The target is a PTS EIIB type-3 domain-containing protein from Massilimicrobiota, or possibly one domain of it. Its site combines helices and loops, with tyrosines and methionines beside a patch of aliphatic and charged residues.

Target: MFNVIVCCTSGMSSNLLASKMNKLILSKNYHISLHVCGLYMLETGLKVKPDIILLTPYVKYARRKIERLYKDIPILDISMEEYGTMDVEEILDRIWKELSQK

Starting antibody Fv: VH: EVQLQQSGAELVRPGSSVKISCKGSGYDIAEILINWVKQRPGQGLEWIGQIWPYYGIANYNGKFKGKATLTADKSSSTAYMQLSSLTSEDSAVYFCASSEVSNPGRLRFWGQGTSVTVSS VL: DIVLTQSPASLTVSLGQRATISCRASESVTFDDDSLLHWYQQKPGQPPKLLIYRGSNLESGIPARFSGSGSRTDFTLTINPVEADDVATYYCQQIFQEPLTFGGGTKLEIK

Computed backbone of the complex, before any changes:
């Protein structure tokens, strides 16, 4: 079971993205547990150890800070196009590519 | 340079709706968020929400859900805010302000403001 | 919601003096060493104008006599020296979490 974190400051649109991702995860029987959080939770404590952290376009400015907090954890930026069109198939393909290199 | 031009002042009756426009220029529409901010006379600032005009994705302050509806027309680079079920508490100046998608909430460029007066 | 409390509510200073405006957050708005707090100036009849972003960074085109400092919950905007053009209301804003919130404002006047 891989713990995937989606970090965002935006509430409603990030929840919609996560819902679409979860439907695809279930339909493909992936061993992924998806967690949506804000920047505060990354600093003060996640309930799970992340295997990968995804950054929405809204939090891209904080990438360097997140890299310092999670030095050995892969960090992927969700592109503006991926987020705006909610291209969850492309996002999940990039997640699997990164996790398979571990 | 980014420029934001808002529609003119509105005098409206309680219970009605109003739609305010914010026309932008000088930016890549896919990389800009339009934020809306309320200021009552002699009061501070309240963030209403933001919209990503290119994709039509909006996020709201929970206080304004059901009151404000954010939309956009990317072909004309215009964002809109509709206020519904108006009361005297909605009488205010409303600003649009732009931020970058990669740095939301850094409100660099502001429209001139639109005054809404709700009169009984 | 993160509440931002500014003090004082109004401030009167002489030309050429230092003005200091405080903003206190109900929760930390600092991620790592990055403070997600901005400062705006608003003159009567005008929209707000960004002065300082992310705690201490001077926005392009803003005079160096404006500076920001602080971290976590306690932030300060300093204007030194104060000039006549600085008569305005000043607001802090946090962007650490939604909803984005502003402080109540500090009105600066010249003696």
């Amino acid at each position: 079971m891989f713990n995937v974190i989606v970090c965002c400051t935006s509430g409603m649109s990030s929840n919609l993205l996560a819902s679409k991702m979860n439907k695809l995860i279930l339909s493909k029987n992936y061993h992924i547990s998806l967690h949506v959080c804000g920047l505060y939770m990354l600093e003060t404590g996640l309930k799970v150890k992340p295997d990968i952290i995804l950054l929405t376009p809204y939090v891209k400015y904080a990438r360097r800070k997140i890299e310092r907090l999670y030095k050995d954890i892969p960090i992927l930026d969700i592109s503006m196009e991926e987020y705006g069109t909610m291209d969850v198939e492309e996002i999940l393909d990039r997640i699997w590519k990164e996790l398979s290199q571990k | 340079e980014v420029q934001l031009q808002q529609s003119g002042a509105e005098l409206v009756r309680p219970g009605s709706s109003v739609k305010i426009s914010c026309k932008g220029s000088g930016y890549d529409i896919a990389e800009i968020l339009i934020n809306w901010v309320k200021q009552r006379p002699g009061q501070g600032l309240e963030w209403i929400g933001q919209i990503w005009p290119y994709y039509g994705i909006a996020n709201y302050n929970g206080k304004f859900k059901g009151k404000a509806t954010l939309t956009a027309d990317k072909s004309s680079s215009t964002a809109y805010m509709q206020l519904s079920s108006l009361t005297s508490e909605d009488s205010a100046v409303y600003f649009c302000a732009s931020s970058e998608v990669s740095n939301p909430g850094r409100l660099r460029f502001w429209g001139q403001g639109t005054s809404v007066t709700v009169s009984s | 919601d993160i509440v931002l409390t500014q003090s004082p509510a109004s401030l009167t200073v002489s030309l050429g003096q230092r003005a200091t405006i405080s903003c206190r957050a109900s929760e930390s708005v600092t991620f790592d060493d990055d403070s997600l707090l901005h400062w705006y100036q608003q003159k009567p009849g005008q929209p707000p104008k960004l002065l300082i972003y992310r705690g201490s960074n001077l926005e392009s085109g803003i005079p160096a006599r404006f500076s920001g400092s602080g971290s976590r919950t306690d932030f300060t905007l300093t204007i030194n020296p104060v000039e006549a053009d600085d008569v305005a209301t000043y607001y802090c804003q946090q962007i650490f979490q939604e909803p984005l919130t502003f402080g109540g404002g500090t009105k600066l006047e010249i003696k």

Every structure and binding effect described here is a computational prediction, not a measurement. Numbering is sequential along each chain. Binder residues are marked heavy or light, and all others are the target's. Each step changes the template, the best design so far.

## Step 1: heavy V101R + light L36I

Heavy V101 rests against the target's P57, Y58 and M80, and light L36 against Y61. Relative to the template, the pair makes the predicted interaction much weaker. No reliable pose emerges. Arginine may be too long and polar for this spot, though either change could be responsible.

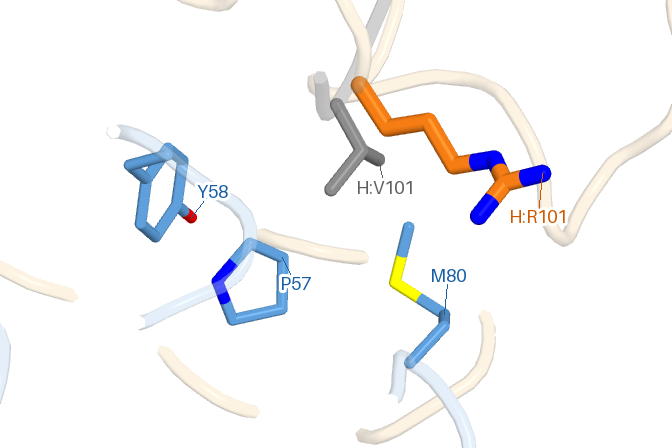
Heavy V101R, with the old side chain gray, the new one orange, and target P57, Y58 and M80 blue. Here and below, any dashes link polar atoms that lie close in one sampled model; the text counts only contacts that most of the models share.

## Step 2: light I95F

Light I95 has no steady contact with the target. Our model estimates that phenylalanine boosts binding, and this variant becomes the template. The ring just grazes T9, while light F96 gains L39 and heavy W52 loses Y83. The added bulk may help by settling its loop against the target.

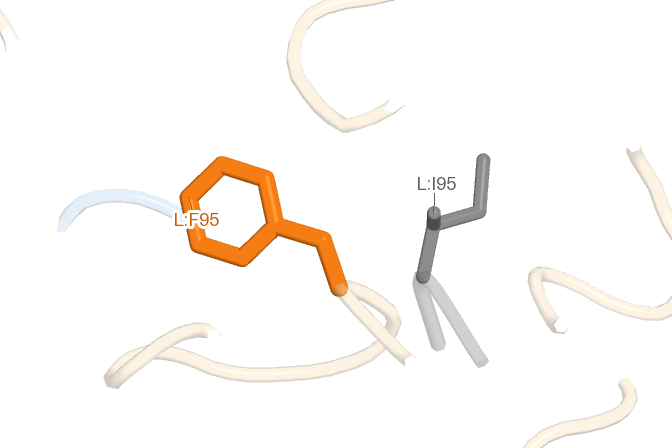
Light I95F, with no target residue near enough to draw.

## Step 3: light R54S + light E98Y

Light R54 leans on Y61, while light E98 touches S10 and hydrogen-bonds to the backbone of T9 and G11. As I read the prediction, this is a large loss for binding. The complex cannot be placed confidently. Tyrosine may suit that target loop less than a hydrogen-bonding carboxylate, but the changes are not separated.

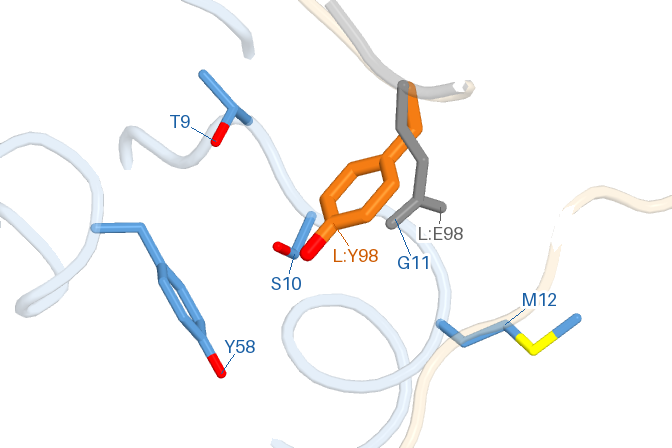
Light E98Y laid onto the earlier pose, beside target T9, S10 and G11.

## Step 4: heavy E31R + light F31L

Heavy E31 touches M80, and light F31 nestles among L39, L42, E43, A62, K65, I66 and L69. This variant is expected to bind far less tightly than the template. Without a dependable pose, the charge reversal and the loss of the ring are both plausible causes.

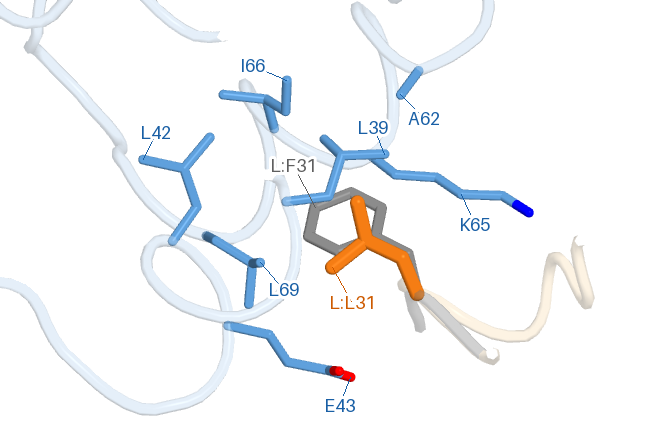
Light F31L laid onto the earlier pose, among target L39, E43, K65, I66 and L69.

## Step 5: heavy A58V + heavy N103G

Neither heavy A58 in CDR-H2 nor heavy N103 in CDR-H3 holds a steady contact. Together the changes make the predicted interaction much stronger, and both enter the template.

Heavy V58 only brushes M12, and heavy G103 skims Y58 and Y61. However, heavy S102 now hydrogen-bonds to the backbone of P57 and Y61, and light Q97 reaches Y40. Some contacts go, including the salt bridge from light D34 to K65. Glycine permits unusual backbone angles, which may let its neighbor approach the target.

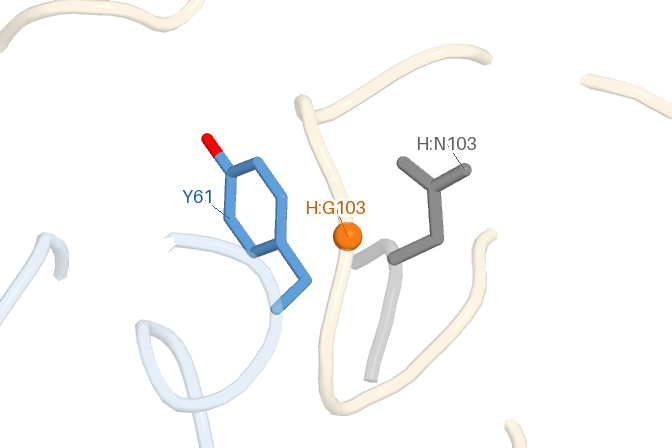
Heavy N103G near target Y61.

## Step 6: heavy G103N + heavy R108D

Heavy G103 skims Y58 and Y61, while heavy R108 has no lasting contact. Our model estimates that the pair diminishes binding. The asparagine grazes Y61, the aspartate finds no target partner, and heavy S102 loses its bonds to the target backbone, a likely cause of the decline.

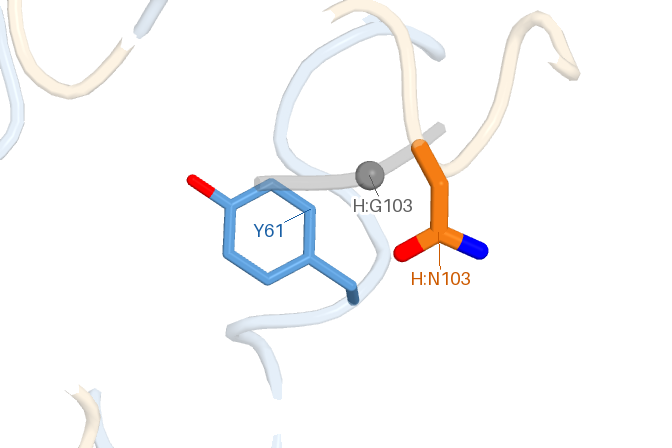
Heavy G103N beside target Y61.

## Step 7: heavy G103N

Now only the glycine next to Y58 and Y61 changes. The way I see it, this is a large predicted loss for binding. The asparagine makes no steady contact, the heavy S102 bonds vanish, and light Q97 leaves Y40. Since heavy V58 remains, this isolates the glycine's importance. It also suggests that heavy R108D softened the previous loss.

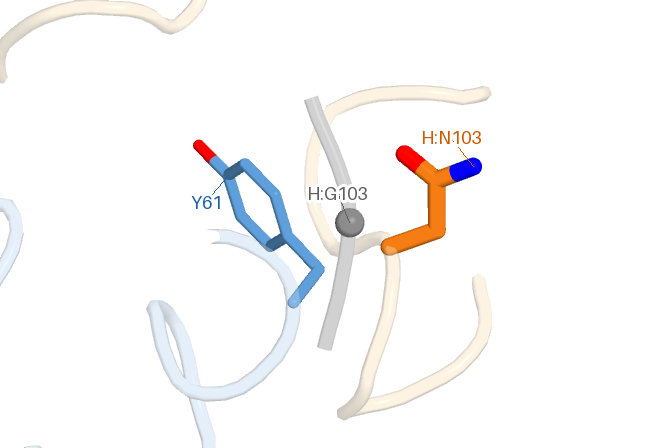
Heavy G103N, with target Y61.

## Step 8: light F31L + light D33S

In CDR-L1, light F31 contacts L39, E43, K65, I66 and L69, and light D33 forms a salt bridge with K65. The modelled variant may well bind far less tightly than the template. Leucine misses L39 and I66, serine loses the bridge, and heavy N59 drops its bonds to S13. Reduced hydrophobic coverage and lost charge pairing could both contribute.

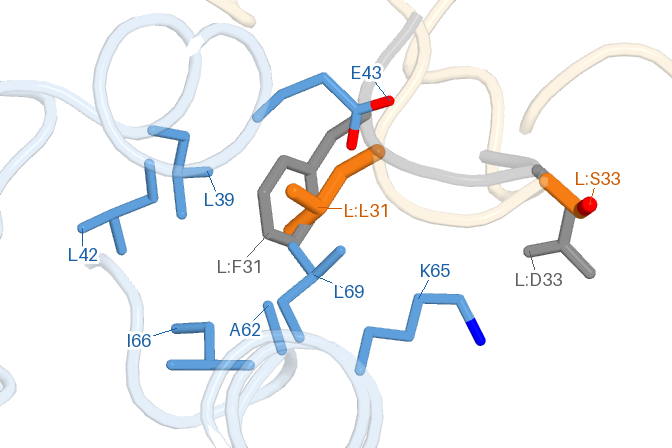
Light F31L + light D33S, facing target L39, E43, K65, I66 and L69.

## Step 9: heavy S102T

Heavy S102 hydrogen-bonds to the backbone of P57 and Y61. Threonine makes the predicted interaction neither appreciably stronger nor weaker, so the template keeps serine. The new residue presses against P57 and K60 and bonds backbone to backbone with Y61, apparently trading a hydrogen bond for packing.

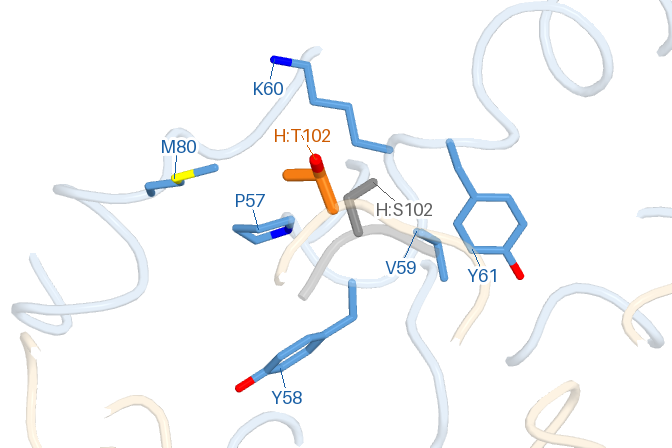
Heavy S102T near target P57, K60 and Y61.

## Step 10: heavy P104N + light F96R

Heavy P104 lies against Y61, and light F96 covers L39 and Y40. Our model estimates that these changes reduce binding. Asparagine scarcely reaches Y61, arginine retains only Y40, and heavy N59 loses its bonds to S13. Polar side chains probably match these hydrophobic surfaces less well.

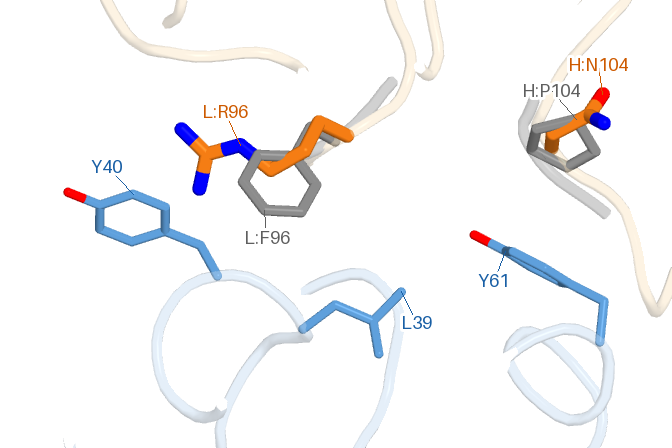
Heavy P104N + light F96R, with target L39, Y40 and Y61.

## Step 11: heavy Y55F + heavy G103E

Heavy Y55 spans M80, E81, G84 and T85, and heavy G103 brushes Y58 and Y61. I read the computed result as a large loss for binding. Phenylalanine keeps the tyrosine's contacts, whereas glutamate makes no steady ones and the heavy S102 bonds disappear. The resemblance to step 7 points toward the missing glycine.

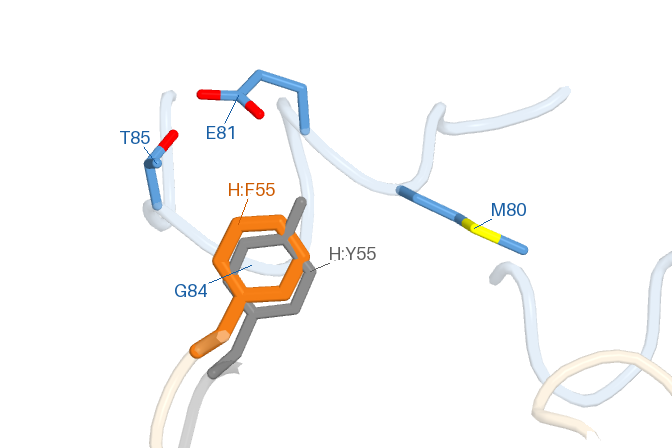
Heavy Y55F against target M80, E81, G84 and T85.

## Step 12: heavy S102T + heavy R106Y

Heavy S102 bonds to P57 and Y61, while heavy R106 has no consistent target partner. This variant is predicted to bind more tightly than the template, and replaces it. Threonine behaves as in step 9, where it is neutral, so the gain seems to need heavy Y106, alone or in combination. The contacts do not explain why, as the tyrosine never steadily meets the target.

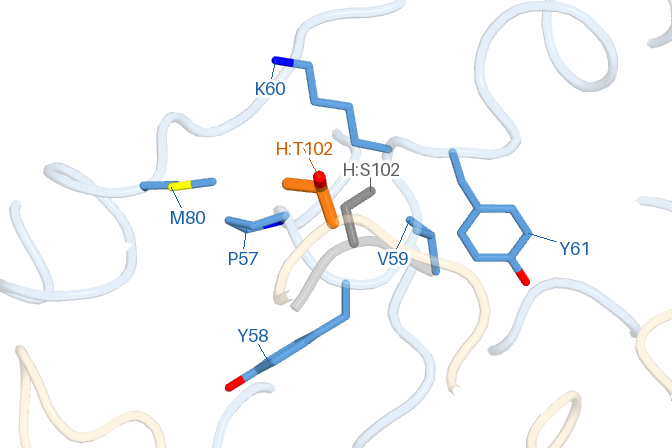
Heavy S102T alongside target P57, K60 and Y61.

## Step 13: heavy Y55N

Heavy Y55 now lies across M80, G84 and T85. Relative to the template, asparagine makes the modelled interaction much weaker. It touches only G84, hydrogen-bonding to its backbone, and nearby heavy W52 and heavy N59 lose contacts. A new hydrogen bond apparently cannot replace a broad ring on this helix.

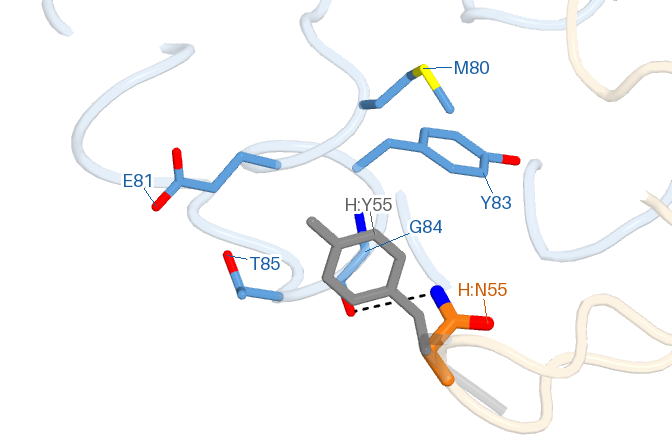
Heavy Y55N near target M80, G84 and T85.

## Step 14: heavy P104L + light T30I

Heavy P104 rests on Y61, and light T30 grazes E43. Our model estimates that the pair sharply diminishes binding, and it offers no trustworthy pose. Together with step 10, this hints that proline helps shape CDR-H3, although it is never changed alone.

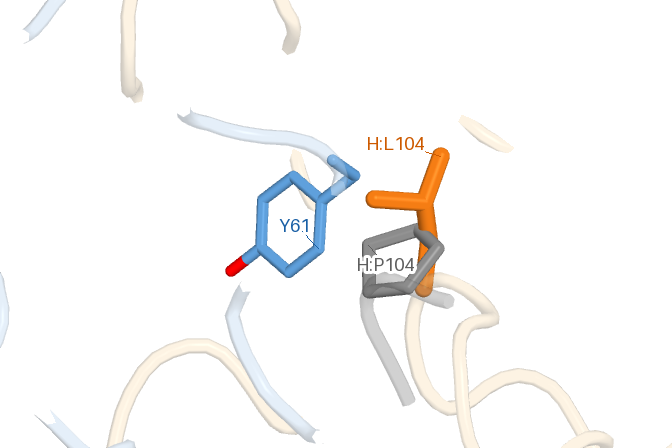
Heavy P104L beside target Y61.

## Step 15: light D32M + light R54F

Light D32 has a backbone hydrogen bond to E43, touches K65 and forms a salt bridge with R68. Light R54 just reaches Y61. To my eye, the pair is a non-event for predicted binding, and the template stays. Methionine keeps the backbone bond and lies along K65, R68 and L69, while phenylalanine grazes Y61. That packing, plus a bridge from light D34 to K65, may offset the lost bridge.

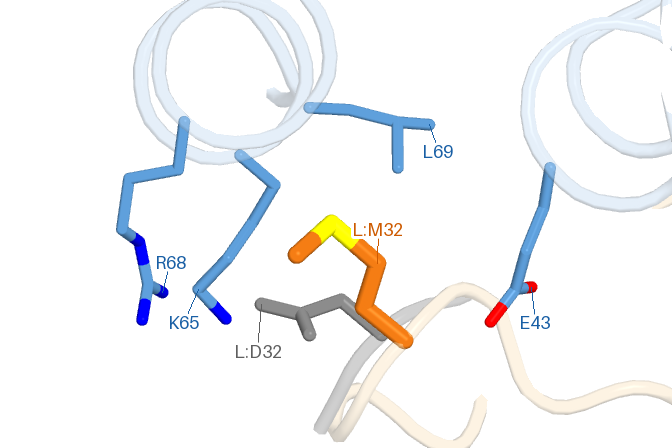
Light D32M with target E43, K65, R68 and L69.

## What the target wants

The best design carries light I95F + heavy A58V + heavy N103G + heavy S102T + heavy R106Y, and is predicted to bind far better than the start.

Final sequence: VH: EVQLQQSGAELVRPGSSVKISCKGSGYDIAEILINWVKQRPGQGLEWIGQIWPYYGIVNYNGKFKGKATLTADKSSSTAYMQLSSLTSEDSAVYFCASSEVTGPGYLRFWGQGTSVTVSS VL: DIVLTQSPASLTVSLGQRATISCRASESVTFDDDSLLHWYQQKPGQPPKLLIYRGSNLESGIPARFSGSGSRTDFTLTINPVEADDVATYYCQQFFQEPLTFGGGTKLEIK

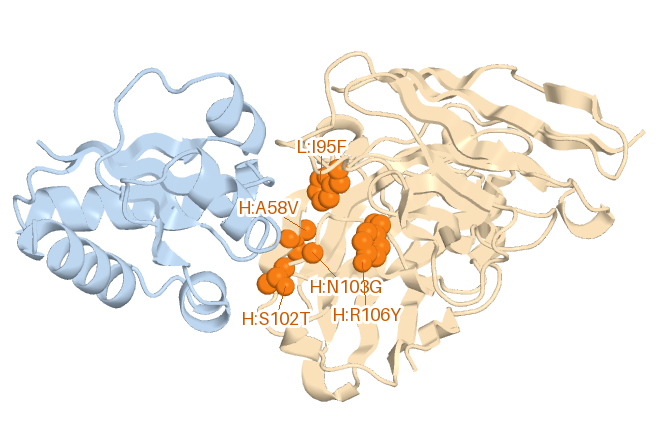
The final complex, target pale blue and binder pale orange, with changed side chains as orange spheres.

The predictions favor aromatic rings on the target's helices: heavy Y55 over M80, G84 and T85, light F31 among L39, I66 and L69, and probably light F96 on L39 and Y40. They also prefer phenylalanine at light 95, near T9. In CDR-H3 they favor glycine at heavy 103, serine or threonine at heavy 102 to meet the backbone around Y61, and tyrosine at heavy 106 alongside that threonine.

Polar contacts complete the modelled interface: heavy N59 with S13, light E98 with S10 and G11, and light D33 with K65. Light 32 appears to tolerate methionine.

The clearest changes to avoid are replacing heavy G103 and removing the ring at heavy 55. Paired changes also caution, less conclusively, against shrinking light F31, replacing heavy P104 or light E98, and putting arginine on the hydrophobic contacts at heavy 101 or light 96.